# Fitting a nanobody to a strand edge and an acidic helix on TsaE

An exposed β-strand offers backbone hydrogen bonds, but only to a partner that lines up precisely. An acidic helix offers charges, but water competes for them. One site on the tRNA threonylcarbamoyladenosine biosynthesis protein TsaE, from a Pseudomonadota bacterium, posed both problems side by side for a 123-residue nanobody. Every structure and binding outcome here was computed rather than measured.

Target sequence: MSSGRASWLSPAPDETELIGARLARARPPIDAGPAIVYLSGDLGAGKTTLARGFLRACGVSGPVRSPTFALLETYEVPLGTVVHIDLYRLRDPDELEPLGLRDLAQPGHVWLVEWPECAQGRLPPPDLAIRLSIEEGGHRVTVDAASATGASWLARAVDLEGEGS

Starting nanobody: QVQLQESGGGLVQAGGSLRLSCAASERTDSIKSMGWFRQAPGREREFLAQISWRRGRERYAESVKDRTTISRDNAKNTVYLEMNNLNADDTGIYFCAAGVNVRALTLESYKYWGQGTQVTVSS

Numbering is sequential along each chain and follows no antibody scheme. In the starting model, the binder's CDR2 and adjoining framework ran along target residues Ser3 to Ser7, while CDR3 reached the helix carrying Asp159 and Glu163.

## CDR2 and the strand edge

Trial 1 introduced p.Gly56Arg, replacing a glycine that only grazed the target's Ser7. With this mutation included, the binder was predicted to fall far short of the starting design. No reliable bound arrangement emerged, so it was dropped. Glycine may permit a backbone shape or a close approach that larger residues cannot.

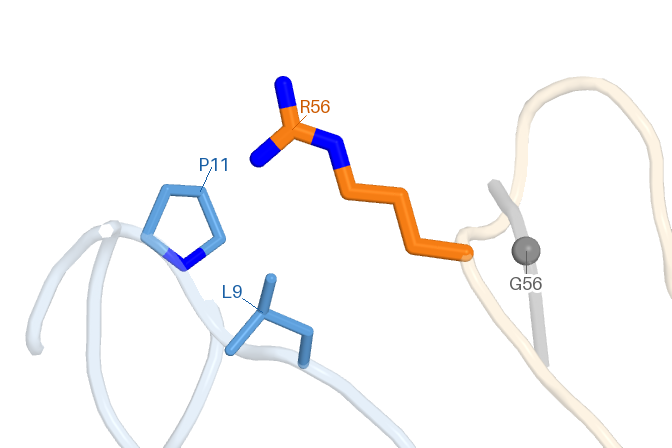
The binder's p.Gly56Arg near target Leu9 and Pro11, with the old side chain gray, the new one orange and target residues blue. The close-ups each come from a single predicted structure, whose polar contacts are dashed; some don't hold up in repeat predictions, and the text doesn't count them.

Trial 2 tried p.Arg55Ser + p.Glu58Thr. Binder Arg55 had formed a salt bridge with target Glu15, lain against Glu161 and sat near Arg22, while binder Glu58 had paired backbones with target Ser7 and bridged to Arg140. The combination likely disfavored complex formation, and heavily. The model could not place this variant with confidence, perhaps because both salt-bridging side chains had gone at once.

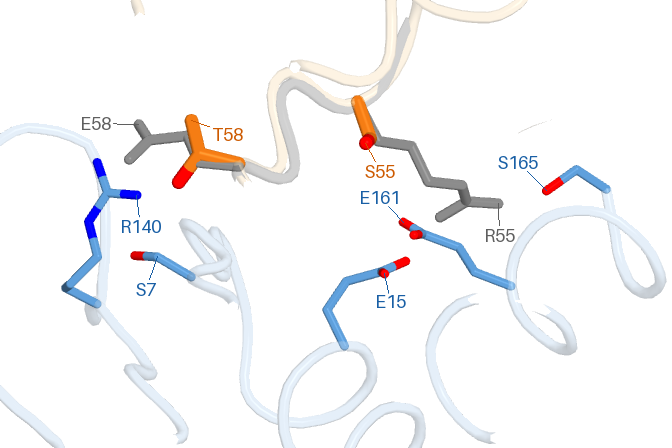
Mutations p.Arg55Ser + p.Glu58Thr overlaid on the earlier pose, with target Ser7, Glu15, Arg140 and Glu161.

Trial 3 tried p.Glu58Ser + p.Arg59Val, changing that same glutamate and an arginine that rested on target Leu154. In the prediction, the pair seemed to help binding, and it became the best design so far. Ser58 kept the backbone pairing, and Val59 settled against target Val158. Binder Phe37 and Phe47 reached target Met1, and binder Tyr60 gained a hydrogen bond to target Ser3. Valine plausibly suited both a strand and a nonpolar neighbor, although neither mutation was tested alone.

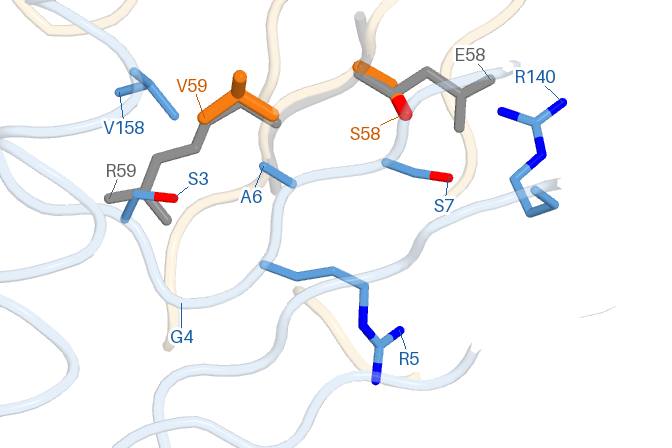
Mutations p.Glu58Ser + p.Arg59Val with target Ser3 through Ser7, Arg140 and Val158.

Trial 4 added p.Arg55Lys + p.Val102Ala to that design, where Arg55 still bridged to target Glu15 and Val102 touched target Gly162. With both included, the binder was expected to track the best design so far closely, and they were not kept. Lys55 lost the bridge and remained near the target's positive Arg22, while Ala102 made only glancing contact. That salt bridge was apparently dispensable here.

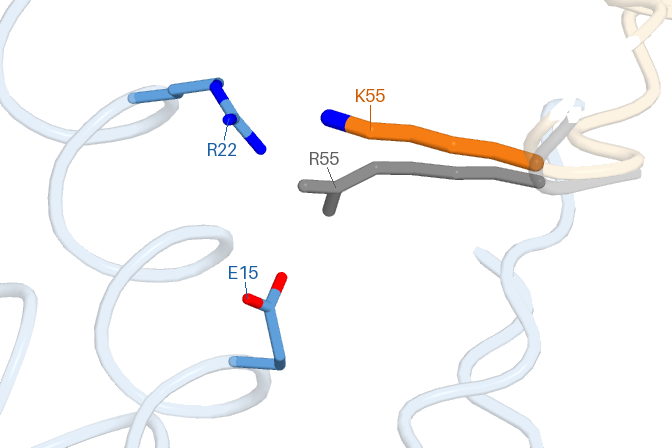
Mutation p.Arg55Lys with target Glu15 and Arg22.

## CDR3 and the acidic helix

Trial 5 tested p.Arg103Pro + p.Leu105Val. Arg103 had leaned on target Asp159. Leu105 had nestled among target Met1, Ser2, Ser3 and Ala155, with its backbone hydrogen-bonded to Asp159. These mutations likely disfavored complex formation by a wide margin. No dependable pose was found. Proline restricts the backbone and valine branches close to it, so either could have distorted the loop.

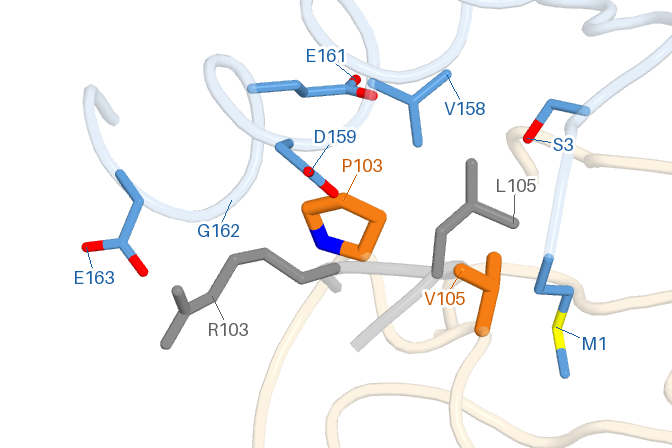
Mutations p.Arg103Pro + p.Leu105Val with target Met1, Ser3, Asp159 and Glu163.

Trial 6 combined p.Gly56Asn + p.Arg103Trp, at the glycine beside target Ser7 and the arginine on target Asp159. As modelled, the pair seemed to hurt binding badly. The binder's placement became uncertain, as it had when Gly56 was replaced before, but swapping a positive charge for a bulky ring beside an acidic helix could also have been responsible.

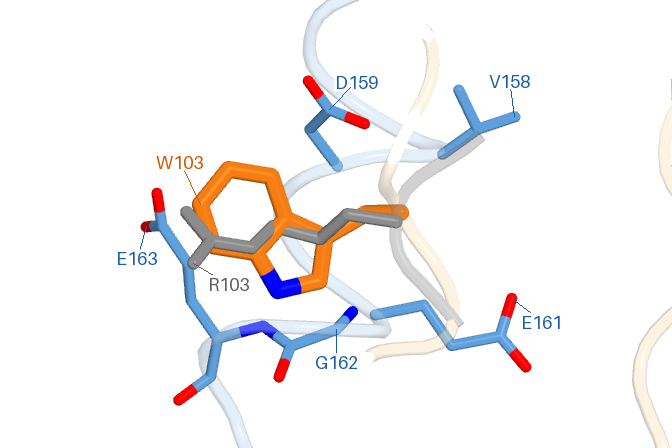
Mutation p.Arg103Trp overlaid on the earlier pose, with target Asp159, Glu161 and Glu163.

Trial 7 made p.Leu105Ala, at the leucine between the target's N-terminus and helix. With alanine there, predicted binding stayed about level with the best design so far, which was retained. Ala105 held no steady contact, and binder Phe37 and Phe47 left target Met1. The contacts did not explain why this cost so little.

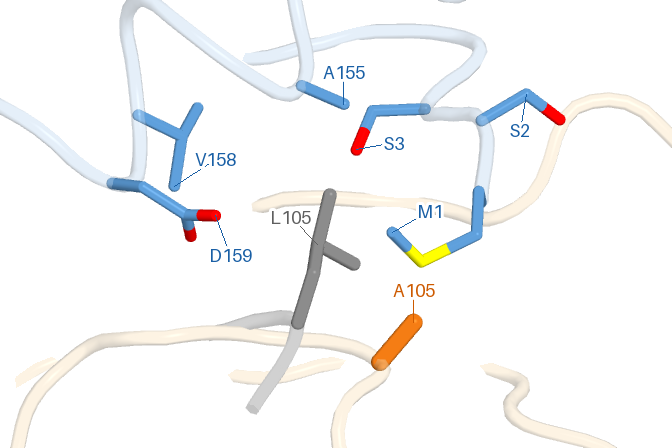
Mutation p.Leu105Ala with target Met1 through Ser3, Ala155 and Asp159.

## Beside Ser7 and the target's N-terminus

Trial 8 tested p.Ser58Met + p.Leu105Lys, changing the serine paired with target Ser7 and the leucine spanning target Met1 and Ala155. Together they likely disfavored complex formation. Met58 kept the backbone bond and added packing against Ser7. Lys105 touched target Met1 and hydrogen-bonded to Ser2, but lost Ala155 and Asp159. Either extra bulk at 58 or a partly buried charge at 105 might have carried the cost.

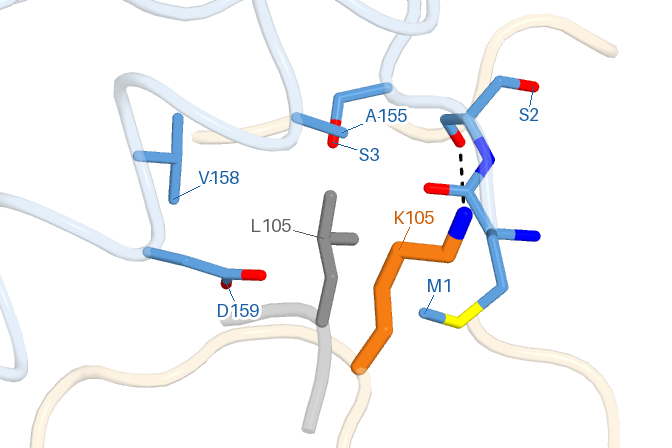
Mutation p.Leu105Lys with target Met1, Ser2, Ala155 and Asp159.

Trial 9 made p.Ser58Thr, where serine's contact was its backbone bond to target Ser7. The computed verdict was that it seemed to hurt binding. That bond survived, but binder Phe37 and Phe47 lost target Met1, and binder Arg57 stopped packing against target Glu161. Threonine's extra methyl group may have nudged the paired strands.

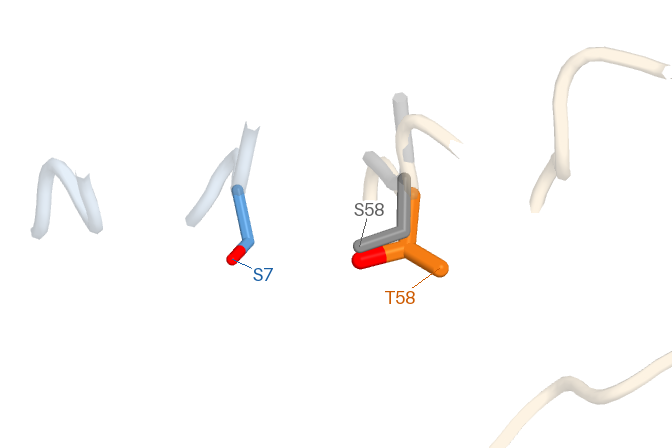
Mutation p.Ser58Thr with target Ser7.

Trial 10 introduced p.Leu105Ser, again at the leucine touching the target's first three residues and Ala155. Carrying serine, the binder was predicted to underperform the best design so far severely. No trustworthy complex emerged. Burying a hydroxyl without a good partner may have been costlier than leaving the space empty, as alanine had.

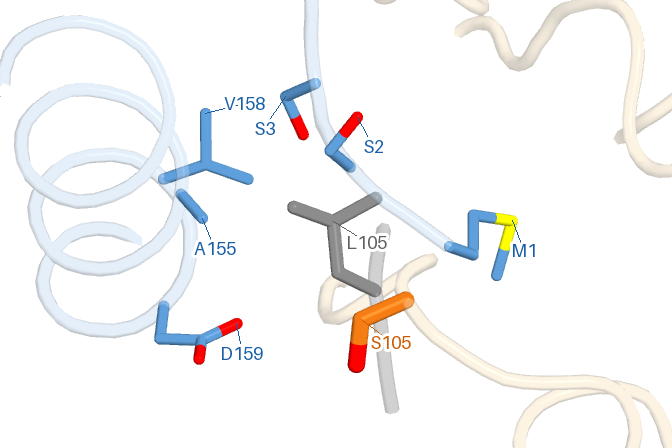
Mutation p.Leu105Ser with target Met1 through Ser3, Ala155 and Val158.

Trial 11 introduced p.Leu105Phe, at the same leucine between the target's N-terminus and Ala155. This likely favored complex formation, and it was carried forward with Ser58 and Val59 in the best design so far. Phe105 kept leucine's contacts and also packed against target Val158 and Asp159, while binder Thr106 gained a backbone hydrogen bond to Asp159. The broad ring probably filled the space more fully, even though binder Phe37 and Phe47 lost target Met1.

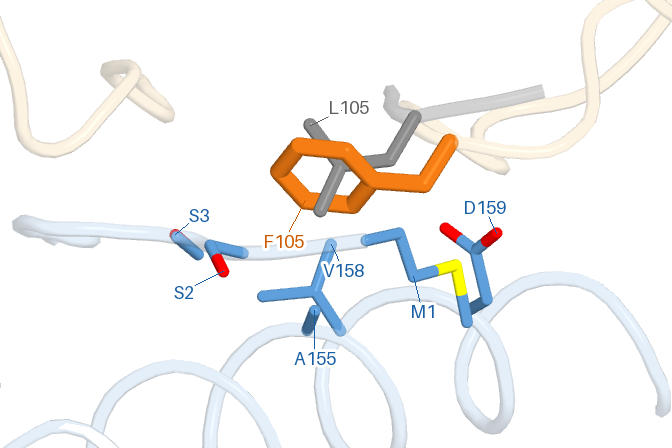
Mutation p.Leu105Phe with target Met1 through Ser3, Ala155, Val158 and Asp159.

Trial 12 tried p.Ser58Ala + p.Val59Ile, at residues that met target Ser7 and Val158 respectively. In the model, the pair seemed to hurt binding greatly. Both local contacts persisted, yet binder Phe105 and Thr106 lost their backbone bonds to target Asp159, and binder Val102 left target Glu161. Small CDR2 changes may have shifted how CDR3 met the helix.

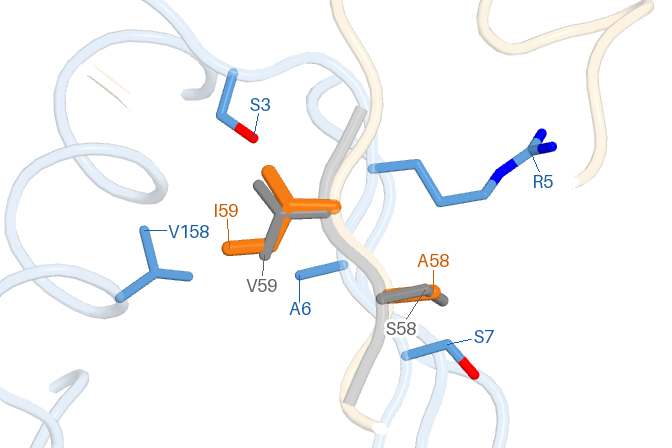
Mutations p.Ser58Ala + p.Val59Ile with target Arg5, Ala6, Ser7 and Val158.

Trial 13 made p.Ser58Arg, at the backbone partner of target Ser7. With arginine in place, the binder was expected to trail far behind the best design so far. Its pose was unresolved. Crowding at the strand edge and repulsion from target Arg140 were both plausible causes.

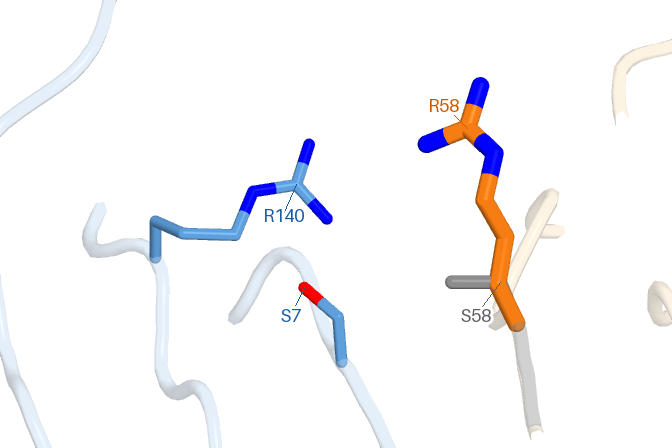
Mutation p.Ser58Arg overlaid on the earlier pose, with target Ser7 and Arg140.

## Position 105 and the surrounding loops

Trial 14 tested p.Arg103Asn + p.Phe105Tyr. Arg103 had lain against target Asp159 and Glu163, and Phe105 had spanned the target's N-terminus and helix. The pair likely disfavored complex formation strongly. Asn103 retained only Asp159, while Tyr105 hydrogen-bonded to target Ser3 and lost Val158 and Asp159. The hydroxyl may have drawn the ring off the helix, though the missing positive charge could also have mattered.

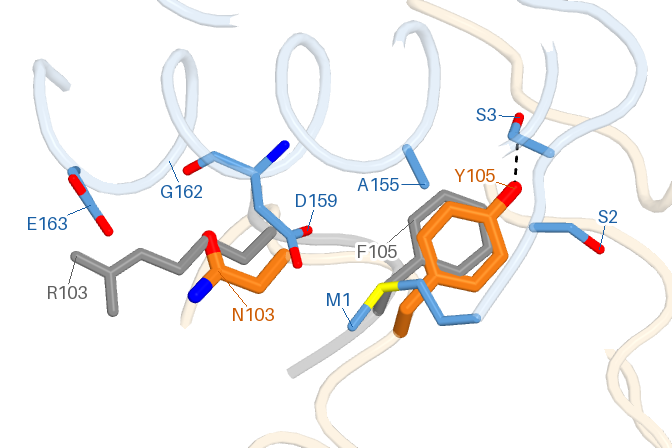
Mutations p.Arg103Asn + p.Phe105Tyr with target Ser3, Ala155, Asp159 and Glu163.

Trial 15 combined p.Arg57Pro + p.Phe105Leu. Arg57 had touched target Trp8, hydrogen-bonded to Val158's backbone and bridged to Glu161, while Phe105 had covered the nearby helix. By prediction, the combination seemed to hurt binding. Pro57 kept its packing without the polar bonds, Leu105 touched only the target's N-terminus, and CDR3 lost backbone bonds to Asp159. Undoing trial 11 probably contributed, but proline's share was not isolated.

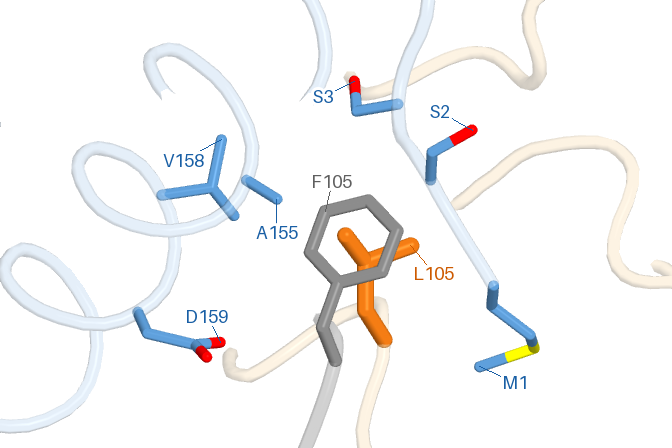
Mutation p.Phe105Leu with target Met1 through Ser3, Val158 and Asp159.

Trial 16 tried p.Arg55Leu + p.Phe105Tyr, changing the salt-bridge partner of target Glu15 and the ring against target Val158. With both present, the binder was predicted to underperform the best design so far. Leu55 found no lasting contact, whereas Tyr105 kept phenylalanine's contacts and added hydrogen bonds to target Ser2 and Ser3. Those bonds may not have repaid the cost of stripping water from the hydroxyl, or leucine may have suited its charged surroundings poorly.

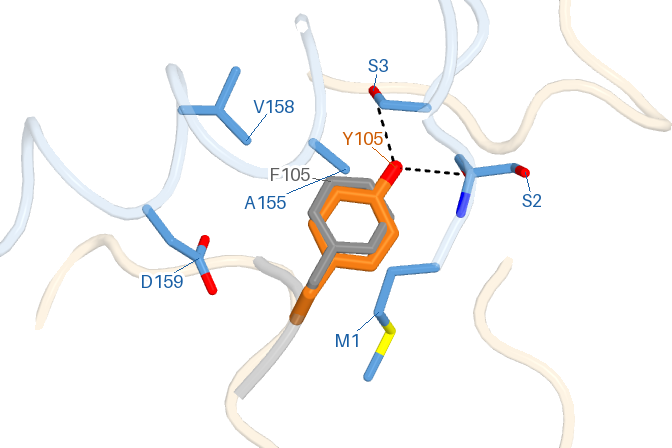
Mutation p.Phe105Tyr with target Ser2, Ser3, Val158 and Asp159.

Trial 17 tested p.Ser58His + p.Phe105Lys, at the serine paired with target Ser7 and the ring between target Met1 and Val158. These likely disfavored complex formation by a large margin. The model gave no convincing placement. As in trial 8, bulk at 58 and charge at 105 arrived together, so their effects could not be separated.

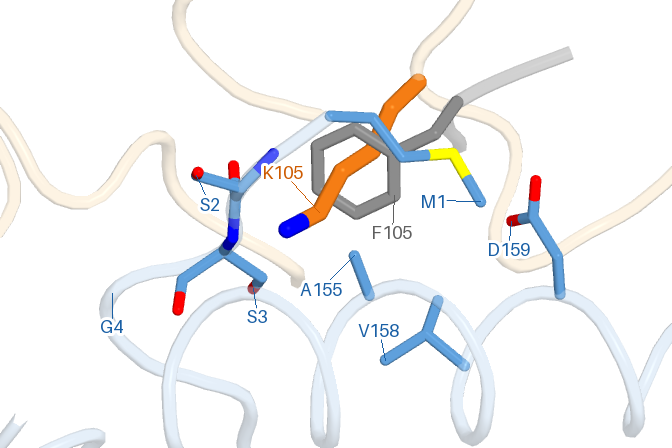
Mutation p.Phe105Lys overlaid on the earlier pose, with target Met1 through Gly4, Ala155, Val158 and Asp159.

## The whole interface

The best design overall came from trial 11 and carried p.Glu58Ser + p.Arg59Val + p.Leu105Phe. It was predicted to bind far better than the starting nanobody, with a confidently modelled interface.

Final nanobody: QVQLQESGGGLVQAGGSLRLSCAASERTDSIKSMGWFRQAPGREREFLAQISWRRGRSVYAESVKDRTTISRDNAKNTVYLEMNNLNADDTGIYFCAAGVNVRAFTLESYKYWGQGTQVTVSS

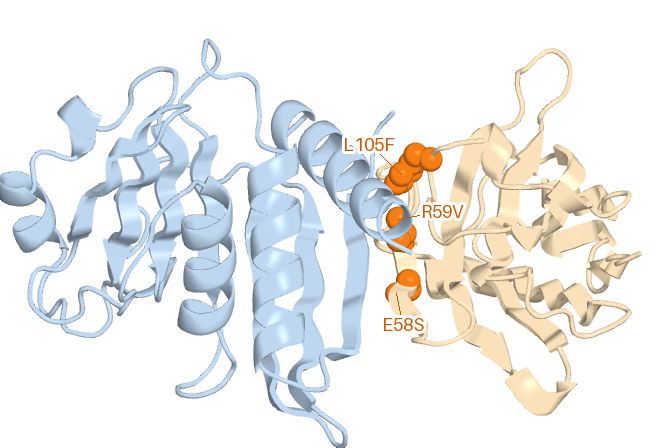
The final complex, with the target pale blue, the binder pale orange and side chains that differ from the start as orange spheres.

Along the target's strand, the predictions favored backbone pairing through binder positions 58 and 60, with serine at 58 and a compact valine at 59 against target Val158. Binder Lys65 and Asp66, never varied, formed salt bridges with target Asp144 and Arg5 respectively.

At the helix, they favored a nonpolar aromatic ring at binder position 105, with the backbone of residues 104 to 106 hydrogen-bonded to target Asp159. Binder Arg57 and Arg103 complemented the acidic surface, though neither was changed alone.

The predictions argued against replacing Gly56, against threonine or arginine at 58, and against serine at 105. Lysine or tyrosine at 105 and prolines at 57 or 103 also fared poorly, but were tested only alongside other mutations. Overall, they favored a binder that lay closely along the strand and set a phenylalanine between the target's N-terminus and helix.